# Interface substitutions in a nanobody against a DUF721 protein

The starting design was a nanobody (VHH) modelled against a largely helical surface of a DUF721 domain-containing protein from Flavobacteriia, which it met mainly through CDR2 and CDR3.

Target sequence: MMKRKDNQLSLGDAIKHMISDLGMEDKILSVQIEEIFVEMMGAYIMKYVESISVQKQVLFIRINSPELRNELQYGKSKIIAHINEEIGKEYLKDVKFN

Starting nanobody: EVQLLESGGGEVQPGGSLRLSCAASGSDFSEYLMSWYRQAPGKQREWVSTIFPAGTKYYAESVKGRFTISRDNAKNTLYLQMSSLRAEDTAVYYCARLPTYRPDSPDSVDYWGQGTLVTVKP

Predicted structure:
Amino acid sequence: MMKRKDNQLSLGDAIKHMISDLGMEDKILSVQIEEIFVEMMGAYIMKYVESISVQKQVLFIRINSPELRNELQYGKSKIIAHINEEIGKEYLKDVKFN
Amino acid sequence: EVQLLESGGGEVQPGGSLRLSCAASGSDFSEYLMSWYRQAPGKQREWVSTIFPAGTKYYAESVKGRFTISRDNAKNTLYLQMSSLRAEDTAVYYCARLPTYRPDSPDSVDYWGQGTLVTVKP
Repeated sequence: MMKRKDNQLSLGDAIKHMISDLGMEDKILSVQIEEIFVEMMGAYIMKYVESISVQKQVLFIRINSPELRNELQYGKSKIIAHINEEIGKEYLKDVKFN
Repeated sequence: EVQLLESGGGEVQPGGSLRLSCAASGSDFSEYLMSWYRQAPGKQREWVSTIFPAGTKYYAESVKGRFTISRDNAKNTLYLQMSSLRAEDTAVYYCARLPTYRPDSPDSVDYWGQGTLVTVKP
């Protein structure tokens, strides 16, 4: 079979394999999506964000600024596309701003 | 290809006013955050103001109340109305386009204009 270091599971591959075996992929993706969103918005916008969560491939953002909520809704498609590009798959189906 | 072209710079007395314009060519101006930055001789480029696609506006503390950012999405044009100008406002002013939502970080800018010089005579 393949050599341990070059052609077998690396540590990263072993962790990914174990995650799939335990059904944890959605939880890991949820954390990644939240991190990507925070990085995309930066500290300035994040001051107005009350909560971030991911459920069933939908990102939920509660924002305590009606003006920013409107601005982010305006850019909804761009936000979804950026996040999916960063995680490397078409996982996020929608983002909702409340 | 996106190009940003600033105009309206010049010399002005303290307390005076100028209006800067930035004509954007290329793609979807109306979908991007747009910013003004400035750079005085020997200093780092600093954020002045950002306007979001639907018109929400933010300002650096140093210009708040004196400068007004605006945009005309139909004409693909960004504006900066400067009033009550001071000697410390002397700088080259740059138009910037941001593909993200980080309004005060130059690392977020994907396109810069060439700049227009504003000189406030002492």

All structures and binding changes were computed, and none was confirmed by measurement. Numbering is sequential along each chain rather than by an antibody scheme.

In CDR2, F52 rested on target I45, L68 and E71, P53 on target Y74, and Y58 on target Y44, while the backbone of residues 54–56 hydrogen-bonded to target E71. In CDR3, Y101 lay among target M40, M41, I45, L72 and I79, R102 paired with target E39, and P103 and D104 touched target Y44. In CDR1, the E31 backbone bonded to target K78.

Each step modified the baseline, meaning the best design so far. Substitutions were carried forward only where stated.

## CDR3 and its surroundings

Step 1, D104->I, gave a predicted loss in affinity relative to the baseline. The side chain exchanged target Y44 for I45, and binder Y101 and R102 lost their hydrogen bonds to the target backbone at M40 and E39. The added hydrophobic contact probably did not repay that disturbance.

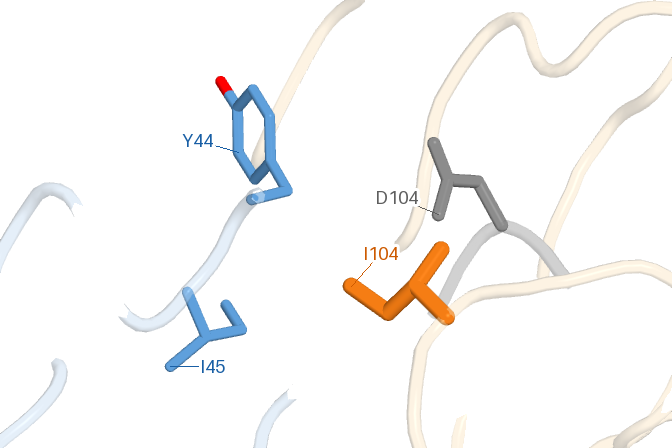
D104->I near target Y44 and I45, with the old side chain gray, the new one orange and target residues blue. The close-ups each come from a single predicted structure, whose polar contacts are dashed; a bond that most other predictions lack is treated as absent in the text.

In step 2, R102->H left modelled affinity about unchanged. Histidine gave up the salt bridge to target E39 but kept the hydrogen bond to its backbone and the contact with target G42, suggesting that the charge pair was dispensable.

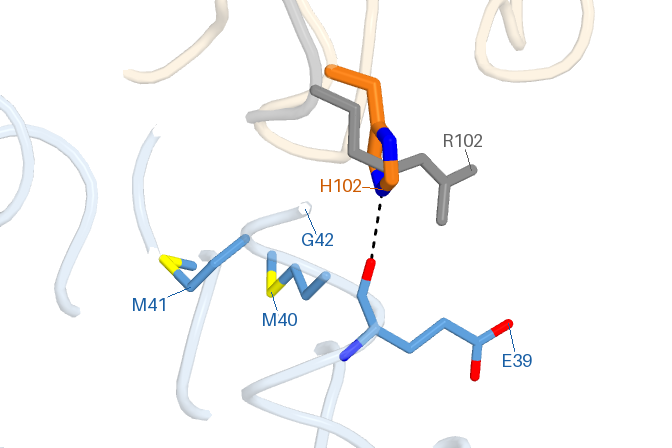
R102->H beside target E39, M40, M41 and G42.

Step 3, T100->L, was predicted to make the binder looser. Threonine had only grazed target M40, whereas leucine reached target G75. Neighbouring binder Y101 again lost its backbone bond to target M40, so the larger side chain may have displaced the loop.

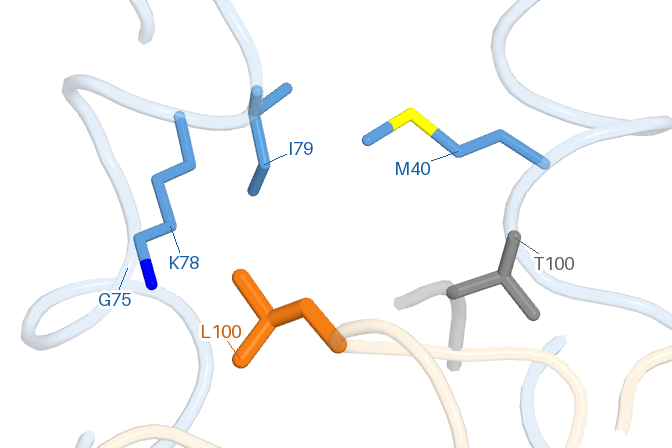
T100->L with target M40, G75, K78 and I79.

## CDR2 between target Y44 and Y74

For step 4, Y58->H, computed binding went up, and the substitution was kept. Histidine preserved the packing against target Y44 and added a hydrogen bond to it, a plausible source of the gain. Binder A54 and T56 also picked up contacts with target Y74 and E67, respectively.

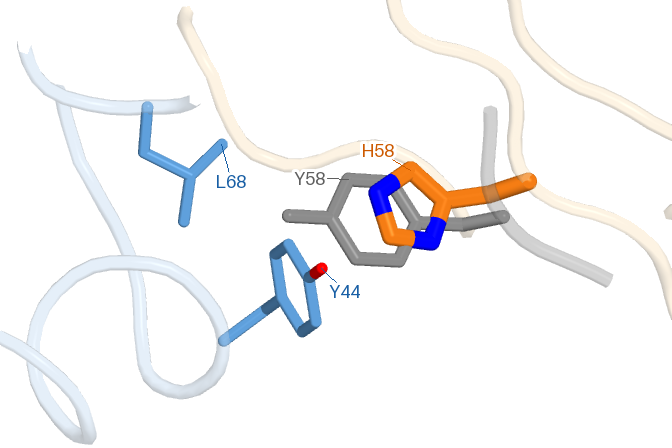
Y58->H with target Y44 and L68.

After A54->L in step 5, the binder showed a predicted gain in affinity and became the baseline. Alanine had packed only against target Y74. Leucine spread across target N70, E71 and Y74 with the backbone bond to E71 intact, probably burying more of the helix surface.

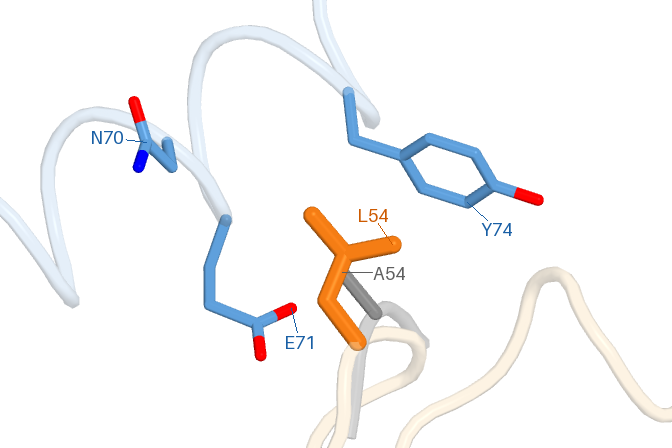
A54->L beside target N70, E71 and Y74.

In step 6, P53->W greatly reduced predicted affinity. Proline had touched only target Y74; tryptophan also met target E71 and G75 and made a backbone bond to E71. However, binder F52, L54 and Y101 lost contacts with target Y44, N70 and I45, respectively. The bulky ring, or the removal of proline's backbone constraint, may have unsettled the wider fit.

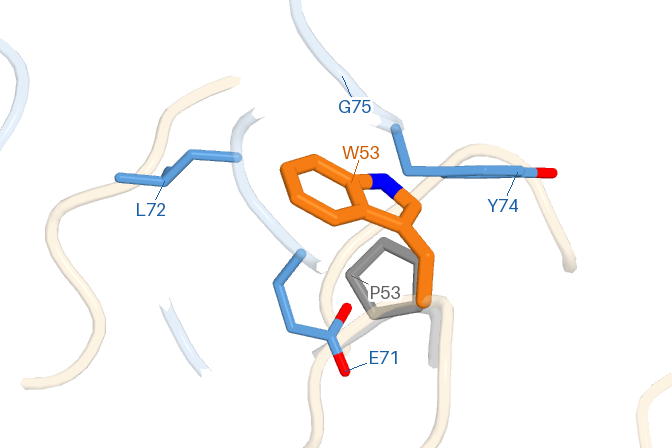
P53->W with target E71, L72, Y74 and G75.

## The target E39–G42 segment and the E71 helix

Step 7, R102->N, yielded a binder expected to be tighter, and it was carried forward. Asparagine gave up the salt bridge but kept the bond to the target E39 backbone, added a main-chain bond with target M40, and lay against target M41 and G42. Binder D104 also bonded to the backbone of target A43. A short polar side chain apparently let the two backbones fit together more closely.

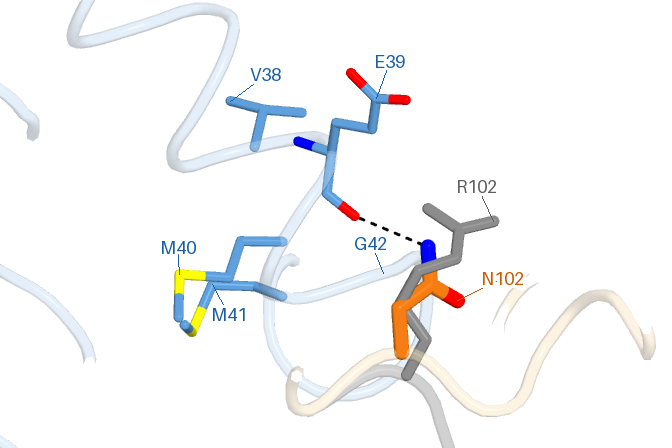
R102->N along target V38 to G42.

For step 8, P53->Y + N102->Q, computed binding went down. Tyrosine stayed on target Y74 and added a backbone bond to target E71. The longer glutamine kept asparagine's hydrogen bonds but packed against target E39 instead of M41 and G42, and binder D104 lost its bond to target A43. Either substitution could have been responsible.

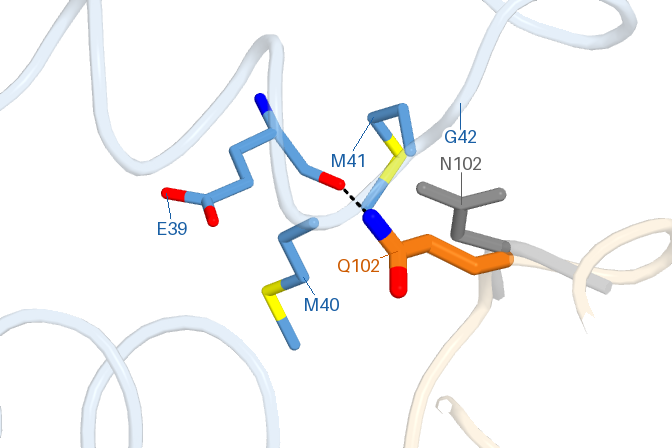
N102->Q beside target E39, M40, M41 and G42.

Step 9, G55->E + T56->R, gave predicted parity with the baseline. Both positions kept their backbone bonds to target E71. Arginine replaced threonine's side-chain bond to that residue with bonds to target Y44 and S65, a salt bridge to target E67 and packing against target L68. The cost of desolvating and ordering long charged side chains may have offset these additions.

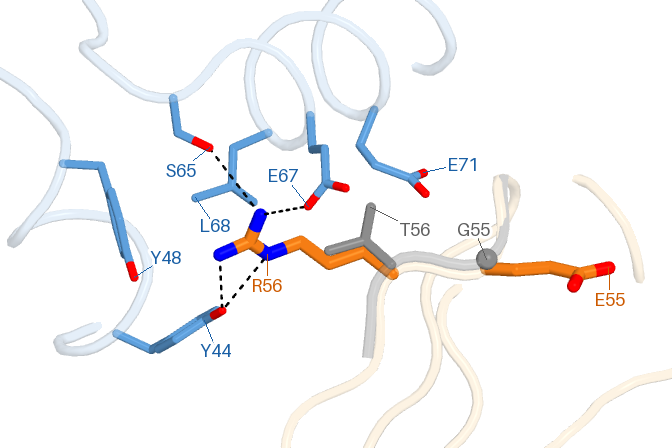
G55->E + T56->R with target Y44, Y48, S65, E67, L68 and E71.

## Aromatic side chains around target I45

In step 10, F52->W reduced modelled affinity. Tryptophan retained phenylalanine's contacts with target I45, L68 and E71 and extended to L72, but binder Y101 lost contact with target I45. The larger ring may have crowded a hydrophobic patch shared by CDR2 and CDR3.

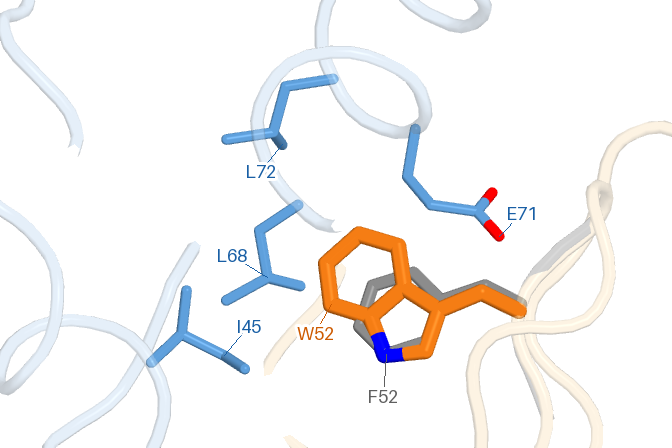
F52->W among target I45, L68, E71 and L72.

Step 11, H58->Y, was predicted to be on par with the baseline. The restored tyrosine covered target Y44, I45 and Y48, whereas histidine touched only Y44. Histidine's hydrogen bond from step 4 was absent in this baseline, which might explain why it no longer held an advantage.

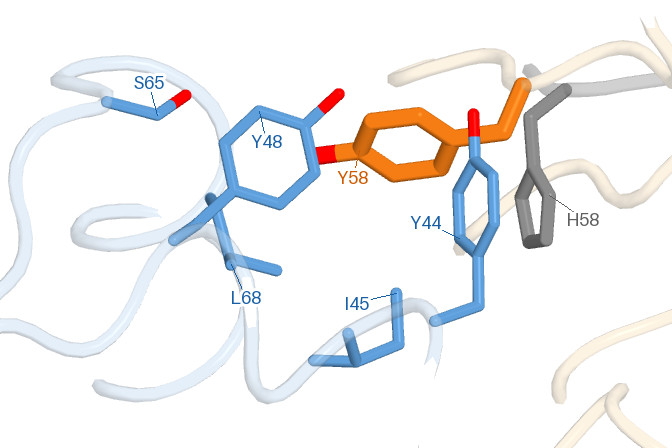
H58->Y with target Y44, I45, Y48, S65 and L68.

For step 12, Y101->V, computed binding fell sharply. Valine still touched target M40, M41 and L72, but it did not reach I45 or I79, and the main-chain bond with target M40 disappeared. A small branched side chain probably could not fill the hydrophobic space between the target helices as the aromatic ring had.

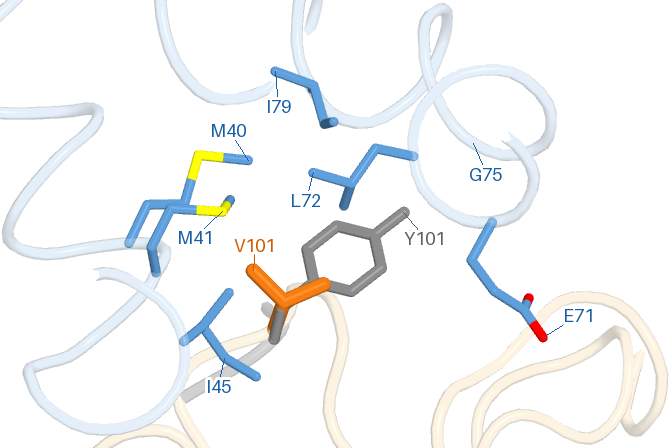
Y101->V among target M40, M41, I45, L72 and I79.

## CDR2 and CDR1 along the E71 helix

After L54->M in step 13, predicted affinity roughly matched the baseline. Methionine reproduced leucine's packing against target N70, E71 and Y74 and its backbone bond to E71. This surface seemed to accept either of these similarly sized hydrophobic side chains.

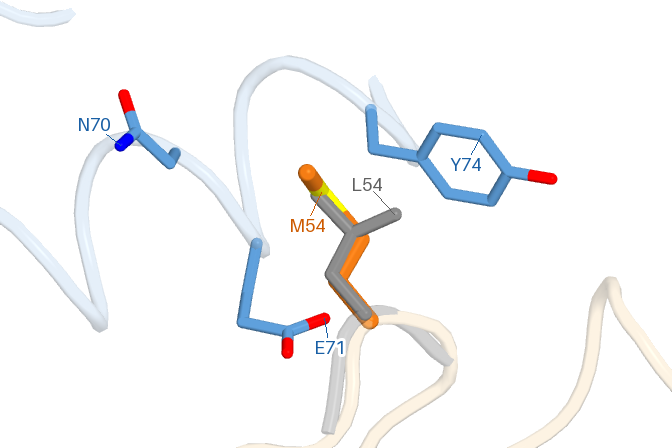
L54->M beside target N70, E71 and Y74.

In step 14, F52->K severely reduced predicted affinity. The complex could not be modelled reliably, so no contacts could be assigned to lysine. Phenylalanine had covered target I45 and L68, and putting a charge against those nonpolar residues was presumably costly, even with acidic target E71 nearby.

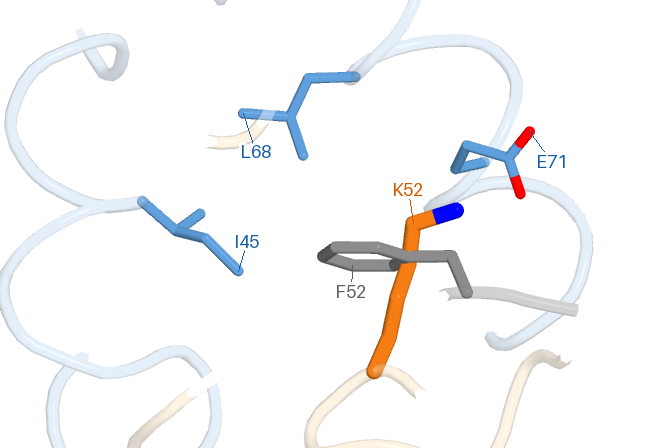
F52->K with target I45, L68 and E71.

Step 15, Y32->Q, produced a binder expected to be about as tight as the baseline. This CDR1 tyrosine had merely brushed target K78, and glutamine made no persistent contact. The backbone bond from binder E31 to target K78 was also lost, suggesting that this edge of the interface contributed little.

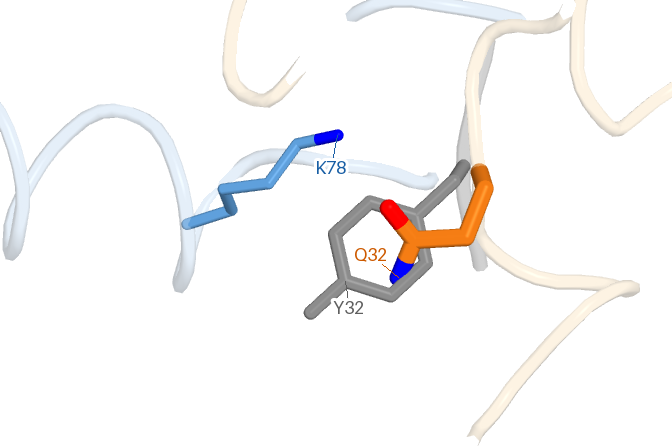
Y32->Q near target K78.

For step 16, E31->D + F52->K, computed binding dropped steeply. E31 had hydrogen-bonded to target Y74 and K78, and F52 had occupied the hydrophobic patch, but the variant had no dependable bound arrangement. F52->K alone had caused a large loss as well, so the effect of aspartate could not be judged.

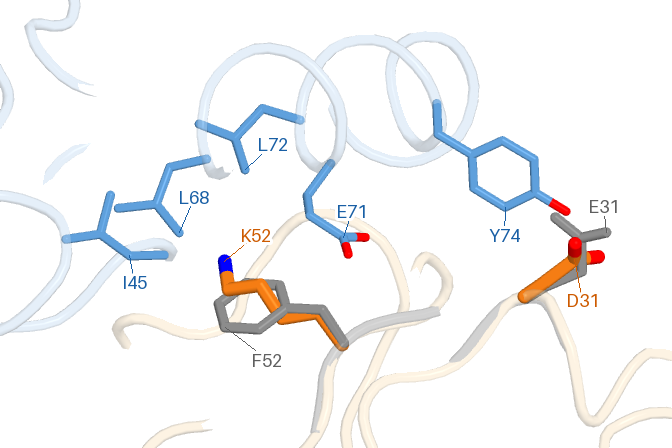
E31->D + F52->K laid onto the earlier design's pose, with target I45, L68, E71, L72 and Y74.

## CDR2 and CDR3 at target Y44

Step 17, H58->Y + P103->I, gave a predicted gain in affinity, and both substitutions were kept. Tyrosine again extended from target Y44 to I45 and Y48. Proline had made no stable contact in this baseline, whereas isoleucine packed against target Y44 and I45. Binder D104 and framework W47 also met target Y44, and binder N102 added a main-chain bond with target M41. In exchange, binder E31, L54 and Y101 lost contacts with target K78, N70 and I45, respectively. Because H58->Y alone had been neutral on the same baseline, the gain probably came from isoleucine's hydrophobic packing, alone or together with the tyrosine.

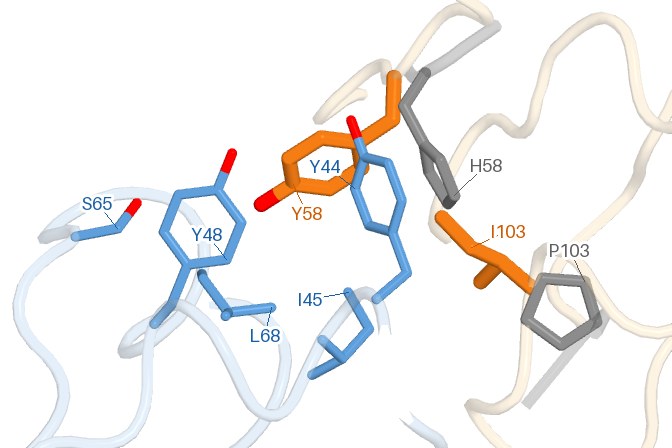
H58->Y + P103->I with target Y44, I45, Y48, S65 and L68.

## The whole interface

The step 17 design was the best overall. It was predicted to bind far better than the start, and its interface was modelled with confidence. With position 58 back at tyrosine, its net substitutions were A54->L + R102->N + P103->I.

Final nanobody: EVQLLESGGGEVQPGGSLRLSCAASGSDFSEYLMSWYRQAPGKQREWVSTIFPLGTKYYAESVKGRFTISRDNAKNTLYLQMSSLRAEDTAVYYCARLPTYNIDSPDSVDYWGQGTLVTVKP

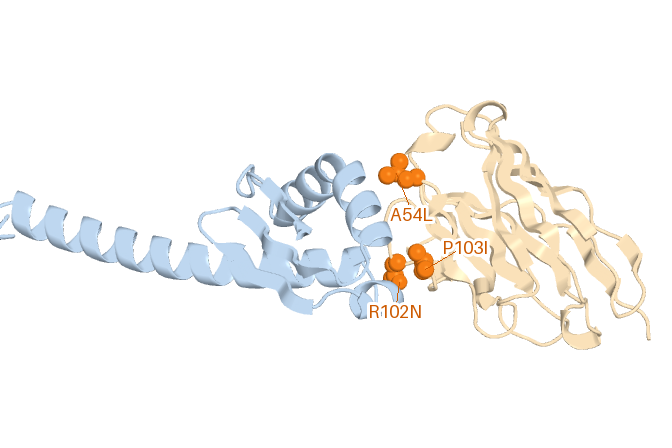
The final complex, with the target pale blue, the binder pale orange and side chains that differ from the start as orange spheres.

The predictions favored a binder built around two aromatic anchors: F52 against target I45 and L68, and Y101 among target M40, M41, L72 and I79. Around them, they favored medium-sized hydrophobic side chains, with leucine or methionine at binder position 54 over target E71 and Y74, and isoleucine at 103, alongside Y58, over target Y44 and I45. The preferred polar contacts relied largely on backbone atoms, with CDR2 bonding to target E71 and a compact asparagine at binder position 102 accompanying main-chain pairing with target M40 and M41.

The changes most clearly disfavored were lysine at 52, valine at 101 and tryptophan in place of P53. Tryptophan at 52 was also unfavorable, as were leucine at 100 and isoleucine at 104, both of which cost Y101 its backbone bond to target M40. Salt bridges to target E39 or E67 brought no evident predicted benefit. Overall, the models preferred added hydrophobic packing where it preserved the anchors and the backbone hydrogen bonds of CDR2 and CDR3.